# Mutating a minibinder against a SiaC family protein

The target is a SiaC family regulatory phosphoprotein domain-containing protein from Bacteroidota.

Target sequence: MENINRIEAADCPKINFDKKSKIFRITGNSYPENCETIYEPIKQFIENYNINENKMLNLEFQFNLINSTSIVYIAQIIMKIAELAQKGLQVSIKWIYDLNDEELLDLGKKLSSISNLPFEYVGIEEEK

Starting binder sequence: NILDEDGSKTGTYKLGDNNYRVLVEIEDGKIEIEVSPVSDPDLSLKLVLTKSGFDDERHGSPTDSKLSRELVMALLDALEALLNQ

All structures and outcomes here are computed predictions about the interface, and none has been checked by experiment.

## Leu76Ile + Glu80Leu

Leu76Ile + Glu80Leu, both in the binder's helix, is predicted to be harmful. Neither this candidate nor the starting design can be placed reliably on the target, so contacts offer no explanation. The starting design remains the parent, the best design so far.

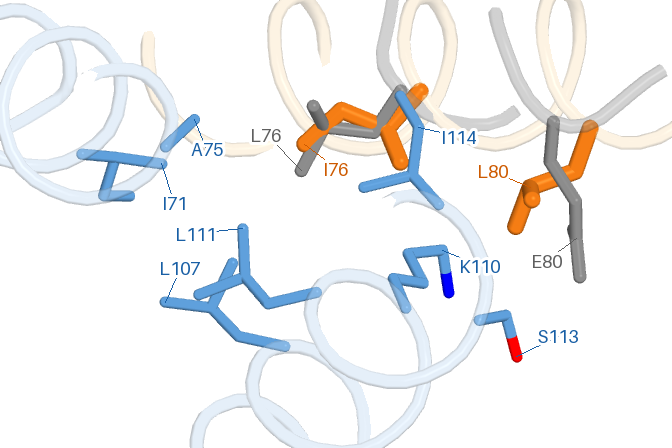
Leu76Ile and Glu80Leu near target Lys110, Ser113 and Ile114, with old side chains gray, new ones orange and target residues blue. Throughout, dashed lines are the polar contacts of just the one model drawn; the text goes by what most predictions agree on, which may be fewer bonds.

## Leu15Arg + Lys66Arg

Leu15Arg + Lys66Arg is predicted to be helpful, and this candidate becomes the parent. The binder now adopts a credible pose. Neither its Arg15, in the first strand, nor its Arg66, in the helix, touches the target consistently, leaving the cause unclear.

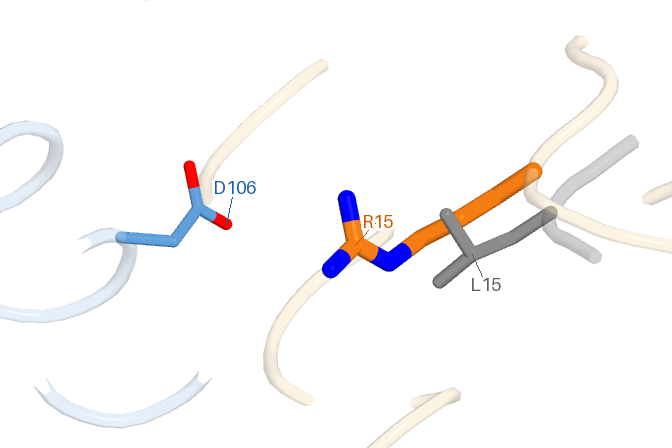
Leu15Arg near target Asp106.

## Leu76Met + Leu79Ala + Glu80Leu

Leu76Met + Leu79Ala + Glu80Leu is predicted to be very harmful. In the parent's helix, Leu76 rests against target Lys110 and Leu79 against target Ile114, while Glu80 forms a salt bridge with target Lys110 and a hydrogen bond with target Ser113. The pose becomes uncertain, plausibly because both charge pairing and nonpolar packing suffer.

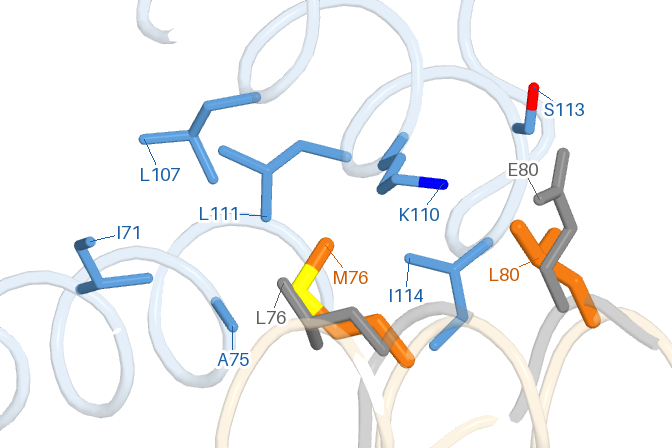
Leu76Met and Glu80Leu near target Lys110, Ser113 and Ile114.

## Leu67Asp + Val72Lys

The helix mutations Leu67Asp + Val72Lys are predicted to be severely harmful. The parent's Leu67 contacts target Ser68 and Thr69, and its Val72 nestles against target Ser68, Ile71 and Val72. No dependable pose survives, perhaps because burying charges on this uncharged surface is costly.

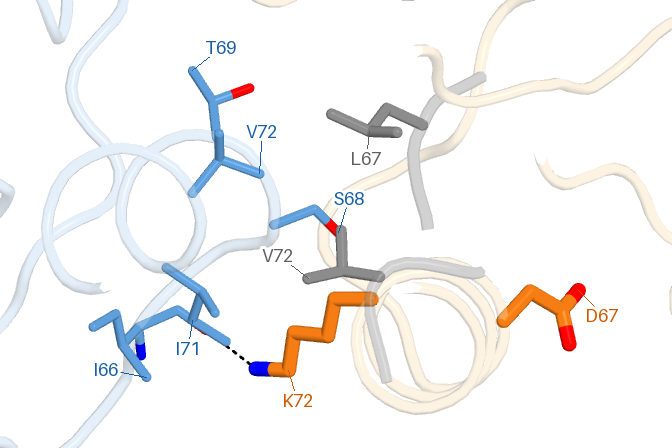
Leu67Asp and Val72Lys near target Ser68, Thr69, Ile71 and Val72.

## Leu45Ile + Val72Ile

Together, Leu45Ile + Val72Ile are predicted to be harmful. Binder Leu45, in the fourth strand, and binder Val72 both meet target Val72 in the parent, but the candidate's placement is unreliable. Both mutations preserve hydrophobicity, which suggests that shape matters too.

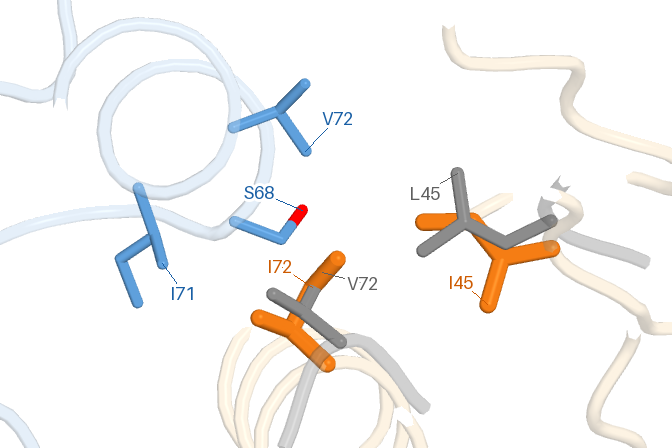
Leu45Ile and Val72Ile near target Ser68, Ile71 and Val72.

## Met73Asn + Leu79Phe

Met73Asn + Leu79Phe is predicted to be harmful. The parent's Met73 lies against target Leu107 and Lys110, and its Leu79 against target Ile114. Asparagine is shorter and polar, and phenylalanine is bulkier; either could explain why the candidate lacks a clear pose.

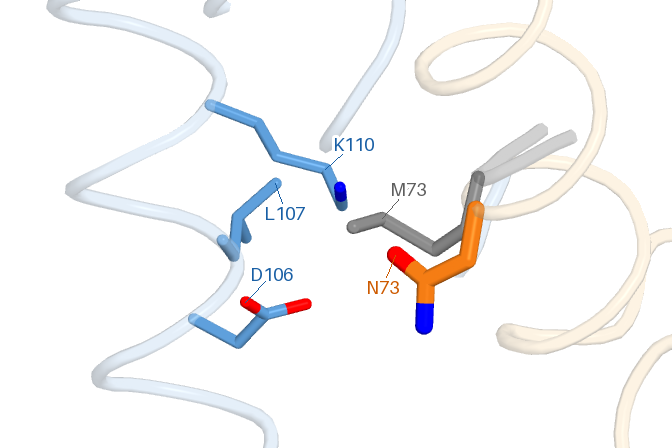
Met73Asn near target Asp106, Leu107 and Lys110.

## Ser65Glu

Ser65Glu is predicted to be helpful and is carried forward. Binder Ser65, early in the helix, has no lasting target contact. The longer glutamate reaches target Asn67 and hydrogen-bonds to the backbone and side chain of target Ser68, probably anchoring this end. The pose also shifts: binder Phe54 gains target Ala75 and Gln76, binder Ser52 gains a backbone hydrogen bond to target Lys80, and binder Leu67 leaves target Thr69.

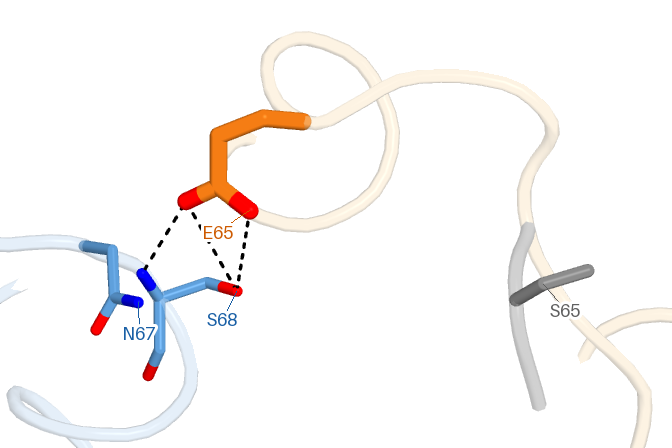
Ser65Glu near target Asn67 and Ser68, with the old binder laid onto the new pose.

## Asp55Pro + Ser68Ala

Asp55Pro + Ser68Ala is predicted to be very harmful. The parent's Asp55 only grazes target Gln76, whereas its Ser68 hydrogen-bonds to target Ser68. The candidate has no trustworthy pose. Alanine removes the bonding hydroxyl, and proline may distort the fifth strand.

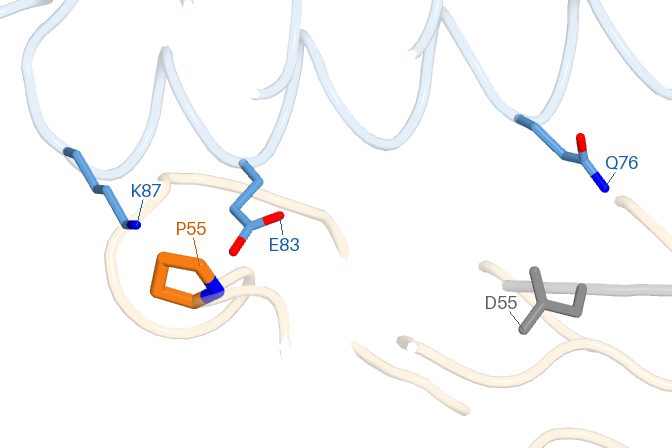
Asp55Pro, laid onto the parent's pose, near target Gln76, Glu83 and Lys87.

## Ser68Ala

On its own, Ser68Ala is predicted to be very harmful. The pose becomes unreliable even without the proline, suggesting that this particular parent depends on the hydrogen bond between binder Ser68 and target Ser68.

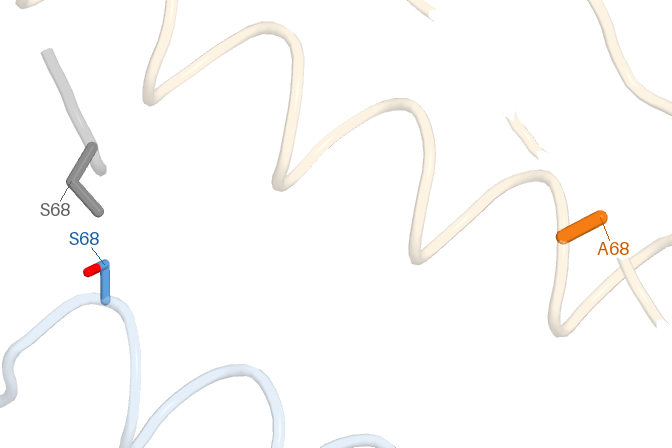
Ser68Ala, laid onto the parent's pose, near target Ser68.

## Asp55Glu + Leu76Ile

The pair Asp55Glu + Leu76Ile is predicted to be harmful. Binder Glu55 still brushes target Gln76, and binder Ile76 still meets target Lys110, so contacts do not explain the loss. Isoleucine branches near the backbone and may suit the helix less well.

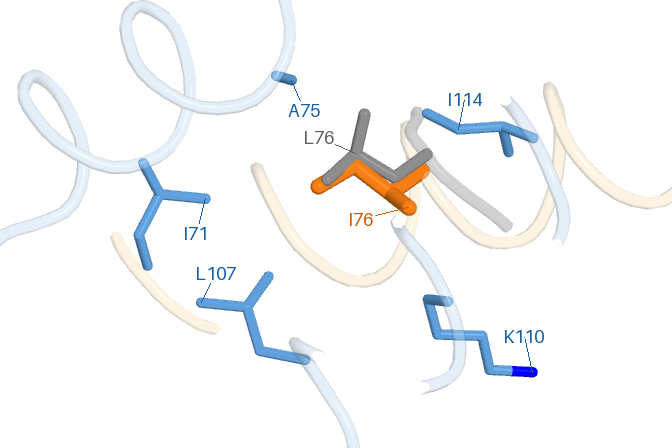
Leu76Ile near target Leu107, Lys110 and Ile114.

## Phe54Met + Ser68Glu

Phe54Met + Ser68Glu is predicted to be harmful. In the binder's fifth strand, methionine keeps target Gln76 and Met79 and adds a backbone hydrogen bond to the former, but misses target Ala75. Binder Glu68 still bonds to target Ser68, yet binder Glu65 loses its bond to that side chain, and binder Asp56 its bond to target Gln76. Either mutation could be responsible.

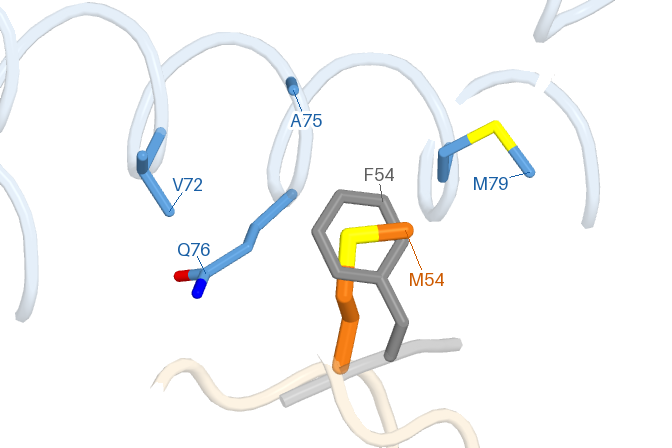
Phe54Met near target Ala75, Gln76 and Met79.

## Ser52Gly + Arg58Leu

Combining Ser52Gly + Arg58Leu is predicted to be harmful. Binder position 52 retains its backbone bond to target Lys80, while position 58, in the fifth strand, gives up only glancing contacts with target Ser68 and Thr69. These changes explain little, though glycine might loosen its loop.

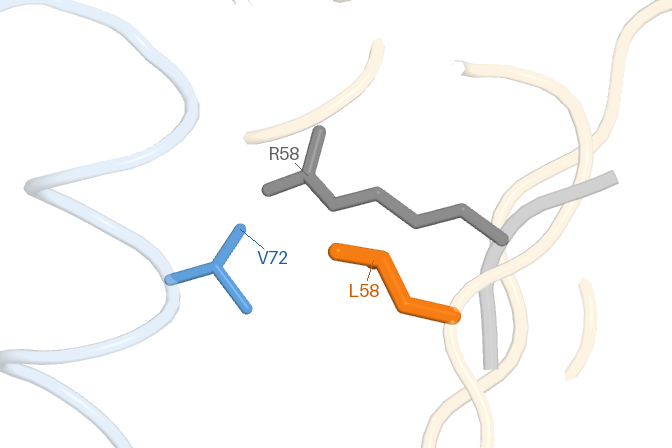
Arg58Leu near target Val72, with the old binder laid onto the new pose.

## Asp56Met + Arg58Leu

Asp56Met + Arg58Leu is predicted to be helpful, and both fifth-strand mutations join the parent. Binder Met56 stays against target Val72 but gives up aspartate's hydrogen bond to target Gln76. Binder Leu58 has no persistent contact, and binder Val72 leaves target Ser68. Methionine may suit the nonpolar valine better, although its effect is not isolated.

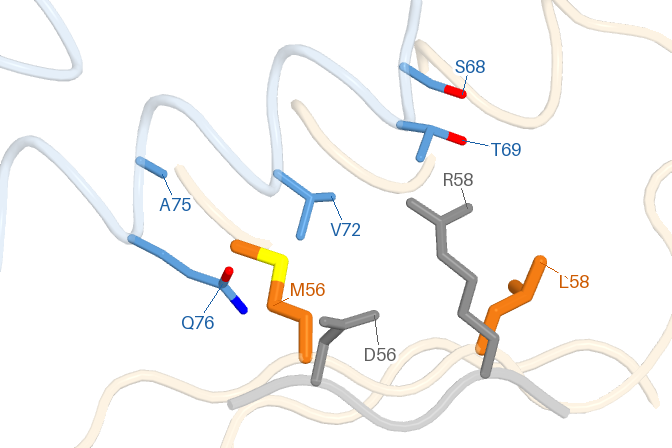
Asp56Met and Arg58Leu near target Val72 and Gln76.

## Asp40Asn + Ser68Ala + Arg69Lys

Asp40Asn + Ser68Ala + Arg69Lys is predicted to be helpful and gives the new parent. Binder loop position 40 makes no regular contact either way. Binder Lys69 keeps arginine's contacts with target Ile71 and the backbone of target Ile66, loses the salt bridge to target Glu103, and gains packing against target Ser68, which binder Ala68 only skims. That packing, or the previously adopted strand mutations, may make the serine's hydrogen bond dispensable. A mutation's effect can depend on its surroundings.

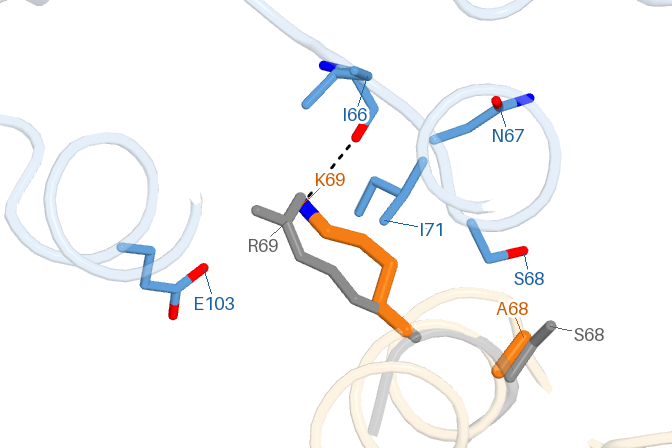
Ser68Ala and Arg69Lys near target Ile66, Ser68, Ile71 and Glu103.

## Asp64Pro + Asp77Ser

Asp64Pro + Asp77Ser is predicted to be harmful. Binder position 77, in the helix, trades a salt bridge with target Lys110 for a hydrogen bond and packing. That lysine loses binder Leu76, gains binder Met73 and lies near the like-charged binder Arg15. Binder loop position 64 has no stable contact before or after, but proline could act through the backbone.

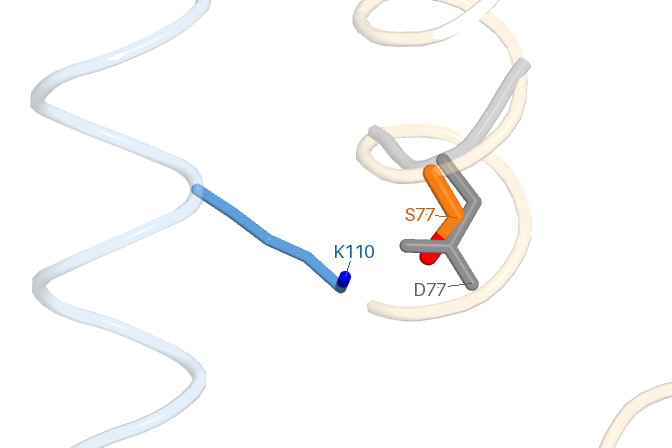
Asp77Ser near target Lys110.

## Leu79Gln

The single mutation Leu79Gln is predicted to be strongly harmful. Glutamine touches target Ile114 just as leucine does, but its polar amide is presumably a poor partner for a hydrocarbon side chain. Keeping a contact does not guarantee keeping its value.

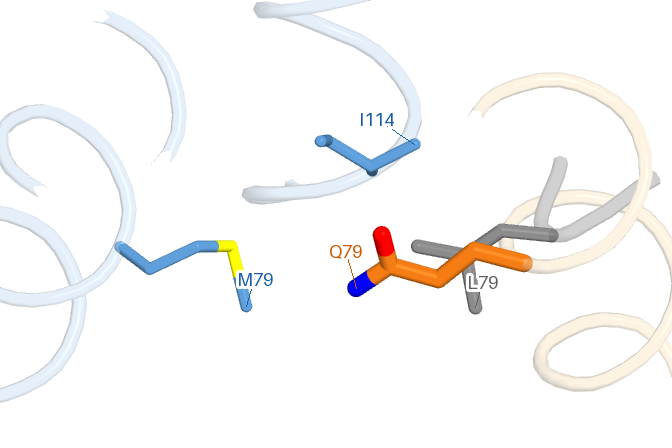
Leu79Gln near target Met79 and Ile114.

## Leu45Val + Asp77Ser

Leu45Val + Asp77Ser is predicted to be harmless but no improvement, so the parent stays. Binder position 45 has no sustained contact either way, and binder Ser77 replaces the salt bridge to target Lys110 with a hydrogen bond. Binder Met73 gains target Asp106 and Lys110, possibly compensating, while binder Glu80 loses its packing against that lysine.

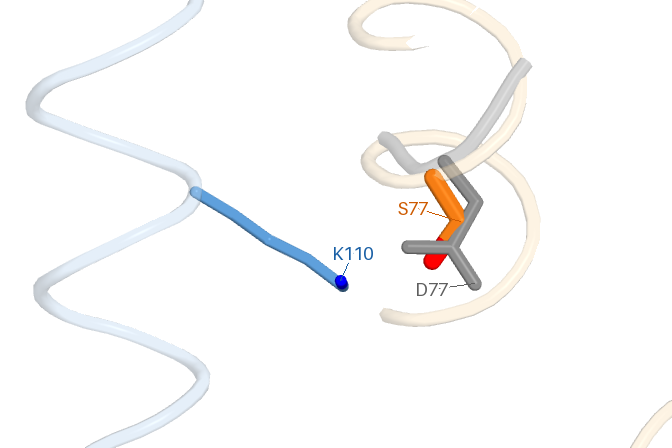
Asp77Ser near target Lys110.

## Gly11Met

Gly11Met is predicted to be harmless, with no real gain, and is not kept. Neither residue at this position in the binder's first strand engages the target, which fits the neutral result.

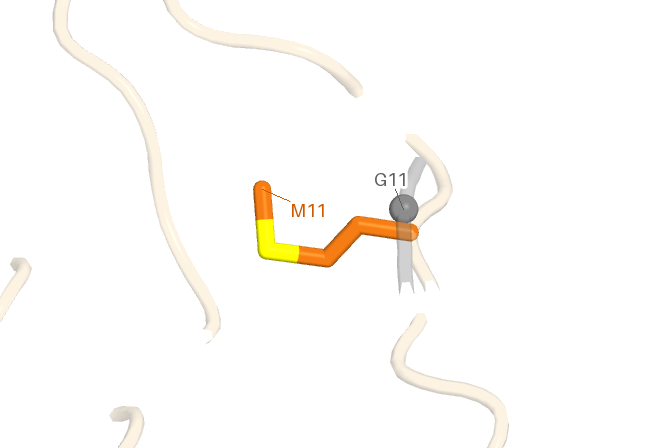
Gly11Met, with no target residue close enough to draw.

## The final design

The best design carries Leu15Arg + Asp40Asn + Asp56Met + Arg58Leu + Ser65Glu + Lys66Arg + Ser68Ala + Arg69Lys. It is predicted to be far better than the start, with a confidently modelled interface.

Final binder sequence: NILDEDGSKTGTYKRGDNNYRVLVEIEDGKIEIEVSPVSNPDLSLKLVLTKSGFDMELHGSPTDERLAKELVMALLDALEALLNQ

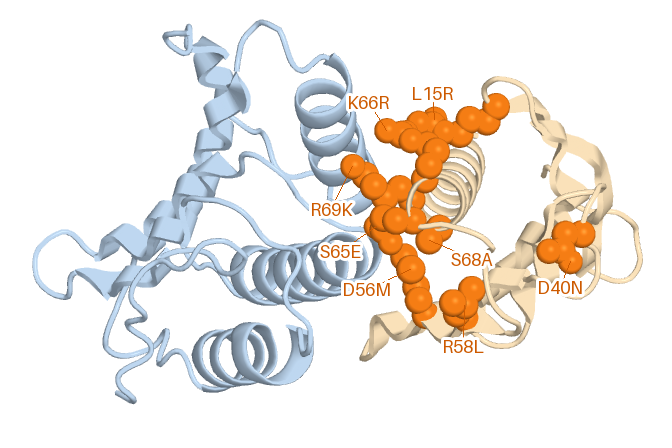
The final complex, with the target pale blue, the binder pale orange and mutated side chains as orange spheres.

## What this target wants

The predictions favor a binder helix with a nonpolar face between polar anchors. At one end, binder Glu65 hydrogen-bonds to target Ser68, binder Lys69 bonds to the backbone of target Ile66, and binder Arg66 now pairs with target Glu103. At the other, binder Asp77 and Glu80 pair with target Lys110, though Asp77 appears replaceable, and binder Glu80 and Asn84 bond to target Ser113.

Along the face, the models favor hydrophobic binder residues: Val72 against target Ile71 and Val72, Met73 against target Leu107, Leu76 against target Lys110, and Leu79 and Leu83 against target Ile114. From the fifth strand, binder Phe54 and Met56 extend this packing across target Val72, Ala75, Gln76 and Met79.

The clearest predicted liability is a polar residue at binder position 79. Combined mutations also caution against charge at binder position 72, proline at 55 and reshaping the hydrophobic side chains of the interface. Alanine at binder position 68 is favored only in the later context that includes Lys69.